# Shaping a minibinder against a bacterial oxidoreductase

The target is a bacterial NAD(P)-dependent oxidoreductase, or possibly one domain of it. Its site combines a strand, nearby helices and a largely hydrophobic stretch near the end of the chain.

Target sequence: MSKKIGFVGLGTMGFPMAVNLKKAGFEVIGYDAFKGAYTKAEAAGIRMVATLKEVAELADEAIISMVRDHAQNVGLIFGEGGLLTDHPKGKTIIVMSTLDPETMNELGKKVEEESDLRLISAAVSGGASGAQAGTLSIMTSGPEEIVKSCRPYFDAMGSNIFFYGEQPGNSQVAKLVSFRPET

Starting binder, 71 residues: MEIDISFMLQKLKDGKFVLHIFLPDSATKEEEKEVAKELAKKAGVKLLNKNGLYYFFVGDVVYIIAKKYKN

All structures and binding outcomes here are computed, with none measured by experiment. Each mutant is built from and compared with the working design, meaning the best so far. Swaps are always in the binder, and they are carried forward only when they improve the prediction.

## Around the target's strand

What does Phe22Leu + Asp60Gly do, in the binder's second strand and a loop? It gives a poorer predicted binder. Phe22 lies against the target's Phe162 and Tyr164, while the smaller leucine reaches only Phe162. Glycine gives up Asp60's salt bridge to target Arg180. Either loss could be responsible.

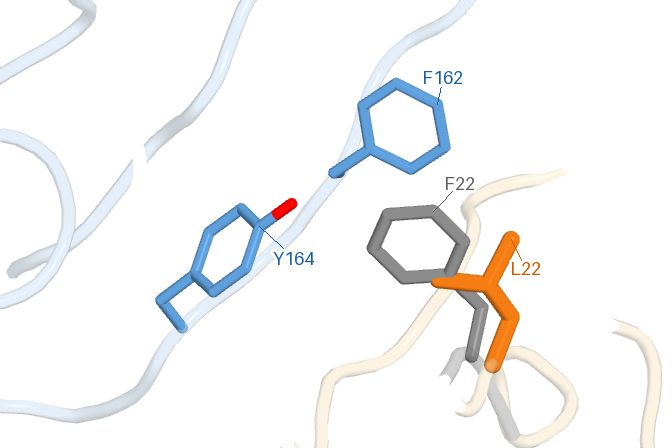
Phe22Leu is shown with the old side chain in gray, the new one in orange, and target Phe162 and Tyr164 in blue. Dashes in these pictures mark polar contacts in a single prediction; the discussion ignores those that don't recur across predictions.

How does the loop swap Asp25Leu fare? It is computed to be strongly unfavorable. Asp25 sits near the like charge of target Glu144 but forms a salt bridge with target Lys148. Leucine merely rests against the target's Lys148 and Phe163, and binder Lys67 loses its bridge to Glu144. The charge network seems to be worth more than the added packing.

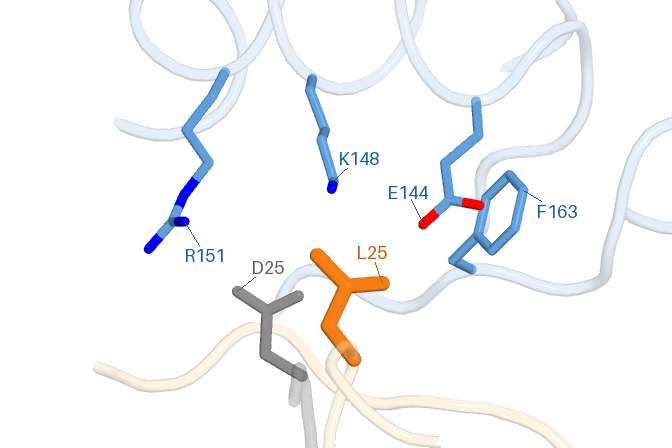
Asp25Leu is shown with target Glu144, Lys148, Arg151 and Phe163.

What about Lys50Glu + Tyr69Trp, in the third strand and the tail? This is a far poorer predicted binder. Beforehand, Lys50 forms a salt bridge with target Glu102, and Tyr69 hydrogen-bonds to target Glu144 while nestling among the target's Lys148, Arg151, Ile161 and Phe163. The mutant cannot be placed reliably on the target, so charge repulsion and crowding remain guesses.

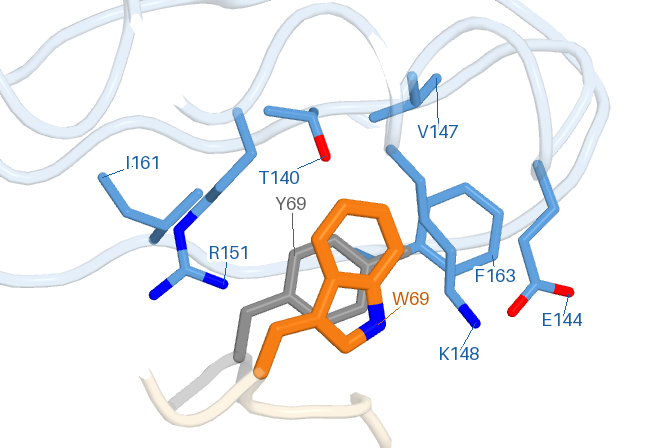
Tyr69Trp is shown with target residues including Glu144, Lys148, Arg151 and Phe163.

And Lys50Tyr alone? It is computed to be favorable and joins the working design. The salt bridge goes, but tyrosine hydrogen-bonds to the target's Glu102 and Asn105, keeps the contact with Phe179, and reaches Pro101 and Leu176. A ring with a polar tip plausibly suits this partly oily, partly polar patch.

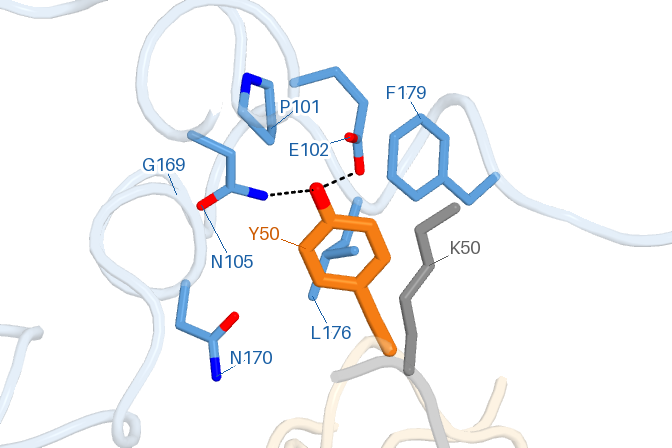
Lys50Tyr is shown with target residues including Pro101, Glu102, Asn105 and Phe179.

Where does Leu53Asn + Tyr69Leu lead, in the fourth strand and the tail? To a much poorer predicted binder. Asn53 trades packing against target Tyr164 for hydrogen bonds to that residue's backbone and to target Asn170. Leu69 retains the target's Ile161 and Phe163 but loses Glu144, Lys148 and Arg151. The effects of the two swaps cannot be separated.

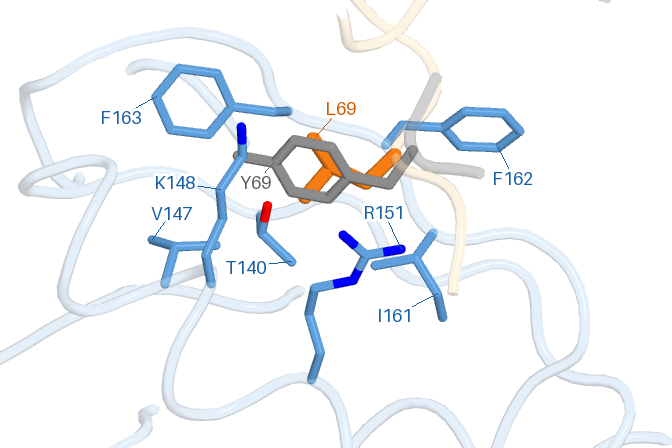
Tyr69Leu is shown with target residues including Lys148, Arg151, Ile161 and Phe163.

What happens with the loop swaps Gly44Lys + Tyr69Phe? The pair is computed to be very unfavorable. Position 44 makes no lasting target contact either way. Phe69 lacks the hydroxyl that bonds to target Glu144, and the backbone bond to target Ile161 disappears too. This suggests that a ring alone is insufficient, although replacing a flexible glycine may also disturb the binder.

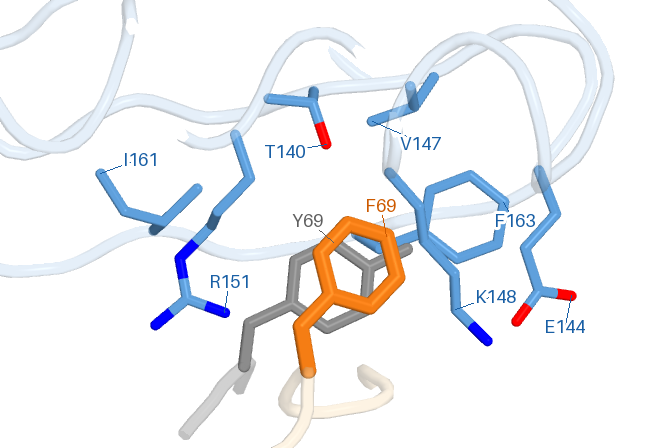
Tyr69Phe is shown with target residues including Glu144, Val147, Ile161 and Phe163.

## The face of the binder's sheet

Does Leu53Met help or hurt? It yields a poorer predicted binder. Methionine keeps the target's Tyr164 and adds Asn170, Val173 and Phe179, but binder Tyr50 and Phe57 lose some packing. Extra reach at one position may unsettle others.

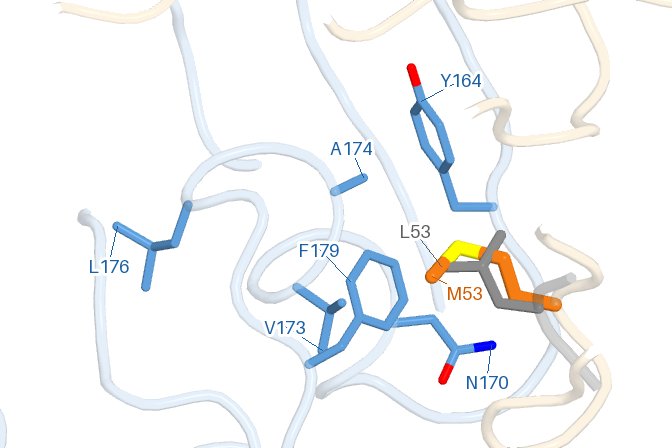
Leu53Met is shown with target residues including Tyr164, Asn170, Val173 and Phe179.

What comes of Ile64Trp in the fifth strand? The swap is computed to be highly unfavorable. Isoleucine fits against the target's Tyr164, Val173 and Leu176, whereas tryptophan meets only Val173 and Ala174. The large ring probably cannot occupy the same space.

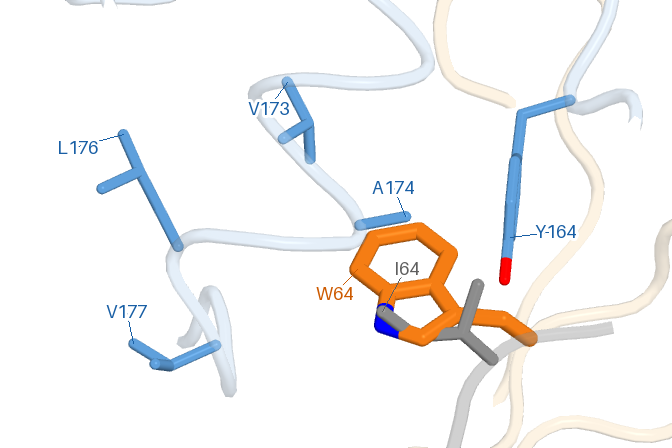
Ile64Trp is shown with target Tyr164, Val173, Ala174, Leu176 and Val177.

How about Tyr55Trp + Asp60Arg, in the fourth strand and the following loop? The result is a far poorer predicted binder. Position 55 moves from the target's Leu176 and Phe179 to Val173 and Val177, and the charge reversal removes the bridge to target Arg180. The whole binder shifts, with its His20 and Phe22 leaving target Tyr164. Bulk, charge or both may be the cause.

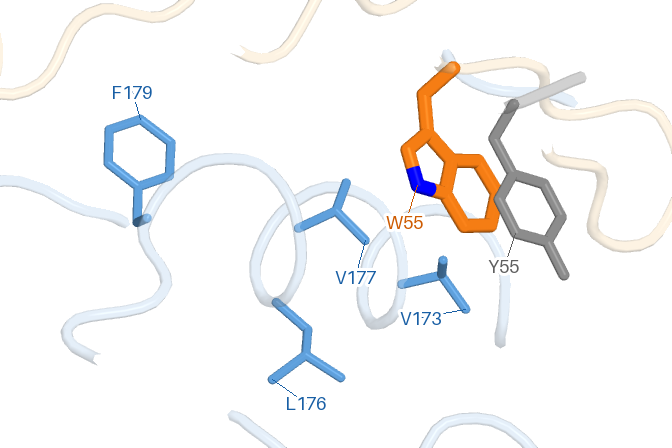
Tyr55Trp is shown with target Val173, Leu176, Val177 and Phe179.

What does one added hydroxyl, Phe57Tyr, do on the fourth strand? It is computed to be unfavorable. Phe57 leans on the target's Val177 and Arg180, but tyrosine only grazes Phe179. Binder Gly59 and Asp60 also lose their bonds to Arg180, so the more polar ring may displace the adjoining loop.

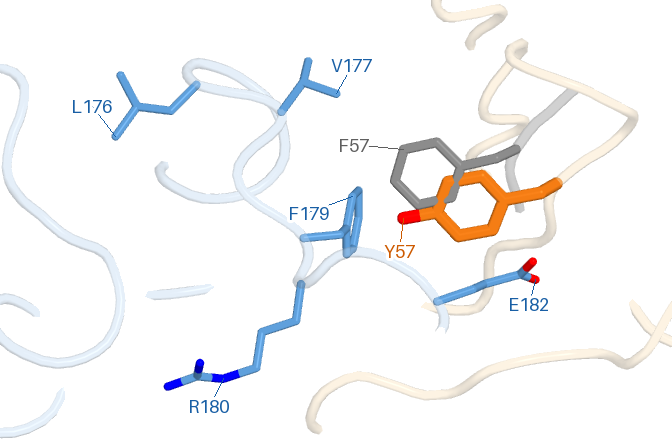
Phe57Tyr is shown with target residues including Val177, Phe179 and Arg180.

And Tyr55Phe + Ala66Leu, on the fourth and fifth strands? Together they make a much poorer predicted binder. Leu66 adds target Phe162 to alanine's contact with Tyr164, while Phe55 leaves the target's Leu176 and Phe179 for Val173 and Val177. The binder again settles differently, and its Phe22 loses Tyr164. Crowding at 66 is plausible, but neither swap is tested alone.

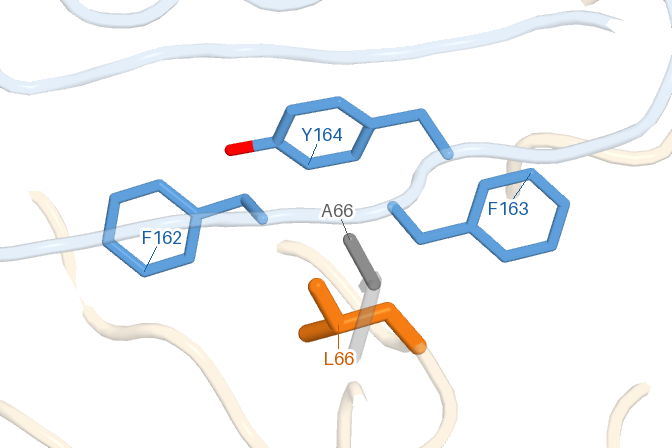
Ala66Leu is shown with target Phe162, Phe163 and Tyr164.

## Around the end of the target's chain

What follows from Leu48Arg + Tyr55Arg, on the third and fourth strands? The combination is computed to be unfavorable. Position 48 gives up target Pro181 and just brushes Thr183, while position 55 exchanges the target's Leu176 and Phe179 for Pro181. Charged side chains seem a poor match for these nonpolar partners.

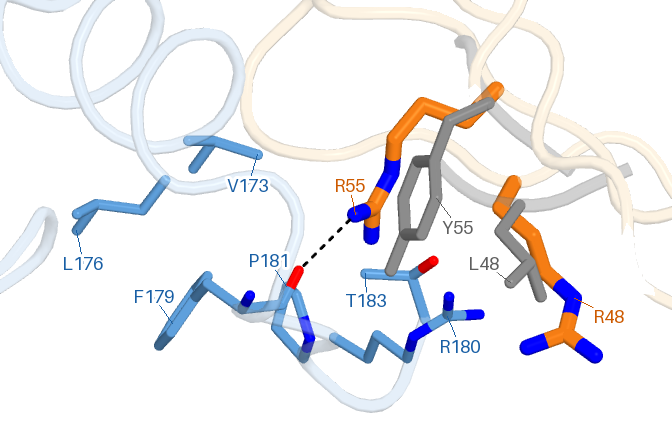
Leu48Arg + Tyr55Arg is shown with target residues including Leu176, Phe179, Pro181 and Thr183.

How does Tyr50Lys + Val62Thr compare? It is a poorer predicted binder. The restored lysine touches only target Phe179, without tyrosine's hydrogen bonds to Glu102 and Asn105. In the fifth strand, Thr62 keeps valine's contact with target Val177. This agrees with the earlier gain from Tyr50, though threonine may share the cost.

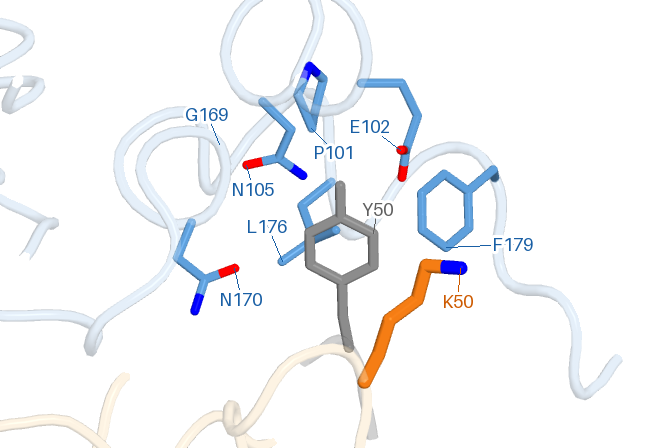
Tyr50Lys is shown with target residues including Glu102, Asn105 and Phe179.

What of Gln10Arg + Lys16Arg, on the first and second strands? This is a better predicted binder, and both swaps enter the working design. Gln10 scarcely reaches the target, whereas Arg10 lies along its Met139 and Lys175 and hydrogen-bonds to the backbone of its Ala174 and Lys175. Arg16 keeps lysine's contact with target Val177 and adds a bond to that residue's backbone. Arginine's long reach and multiple donors probably suit exposed carbonyls, but the credit belongs to the pair.

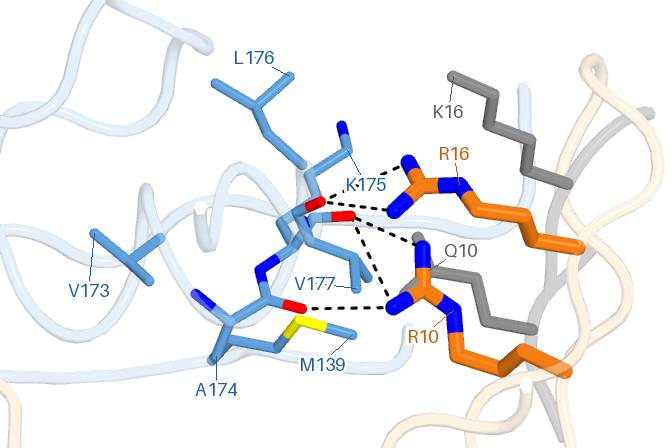
Gln10Arg + Lys16Arg is shown with target residues including Met139, Ala174, Lys175 and Val177.

What does Leu53Trp do in this setting? It is computed to be strongly unfavorable. Tryptophan keeps leucine's contacts with the target's Tyr164 and Phe179 and adds Val173 and Ala174. However, binder Tyr50 loses its hydrogen bond to target Asn105, and binder Asn51 its bond to target Asn170. As with methionine, local gains appear to cost contacts elsewhere.

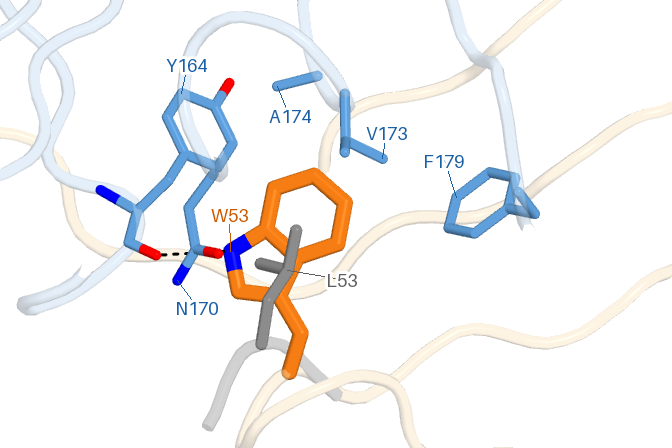
Leu53Trp is shown with target Tyr164, Asn170, Val173, Ala174 and Phe179.

## The whole interface

The best design overall carries Gln10Arg + Lys16Arg + Lys50Tyr and is a far better predicted binder than the starting one.

Final sequence: MEIDISFMLRKLKDGRFVLHIFLPDSATKEEEKEVAKELAKKAGVKLLNYNGLYYFFVGDVVYIIAKKYKN

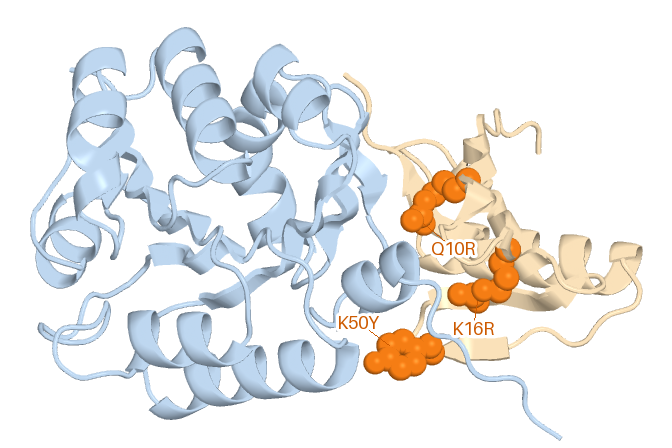
The final complex is shown with the target in pale blue, the binder in pale orange and the changed side chains as orange spheres.

The predictions favor a binder whose Lys67 and Tyr69 pair backbone to backbone with the target's Phe163 and Ile161. They favor tyrosine at 69 and 50, where a ring can pack and a hydroxyl can bond, and charged Asp25 and Lys67 opposite the target's Lys148 and Glu144. Around target Tyr164, they favor keeping the binder's His20 and Phe22 alongside the modestly sized Leu53, Ile64 and Ala66. Near the target's Val177 and Phe179, they favor keeping binder Tyr55 and Phe57, with the arginine pair at 10 and 16 reaching the target's backbone.

They disfavor extra bulk at 53 and 64, a hydrophobic replacement for Asp25, and swaps that gain local contacts while loosening the rest of the interface.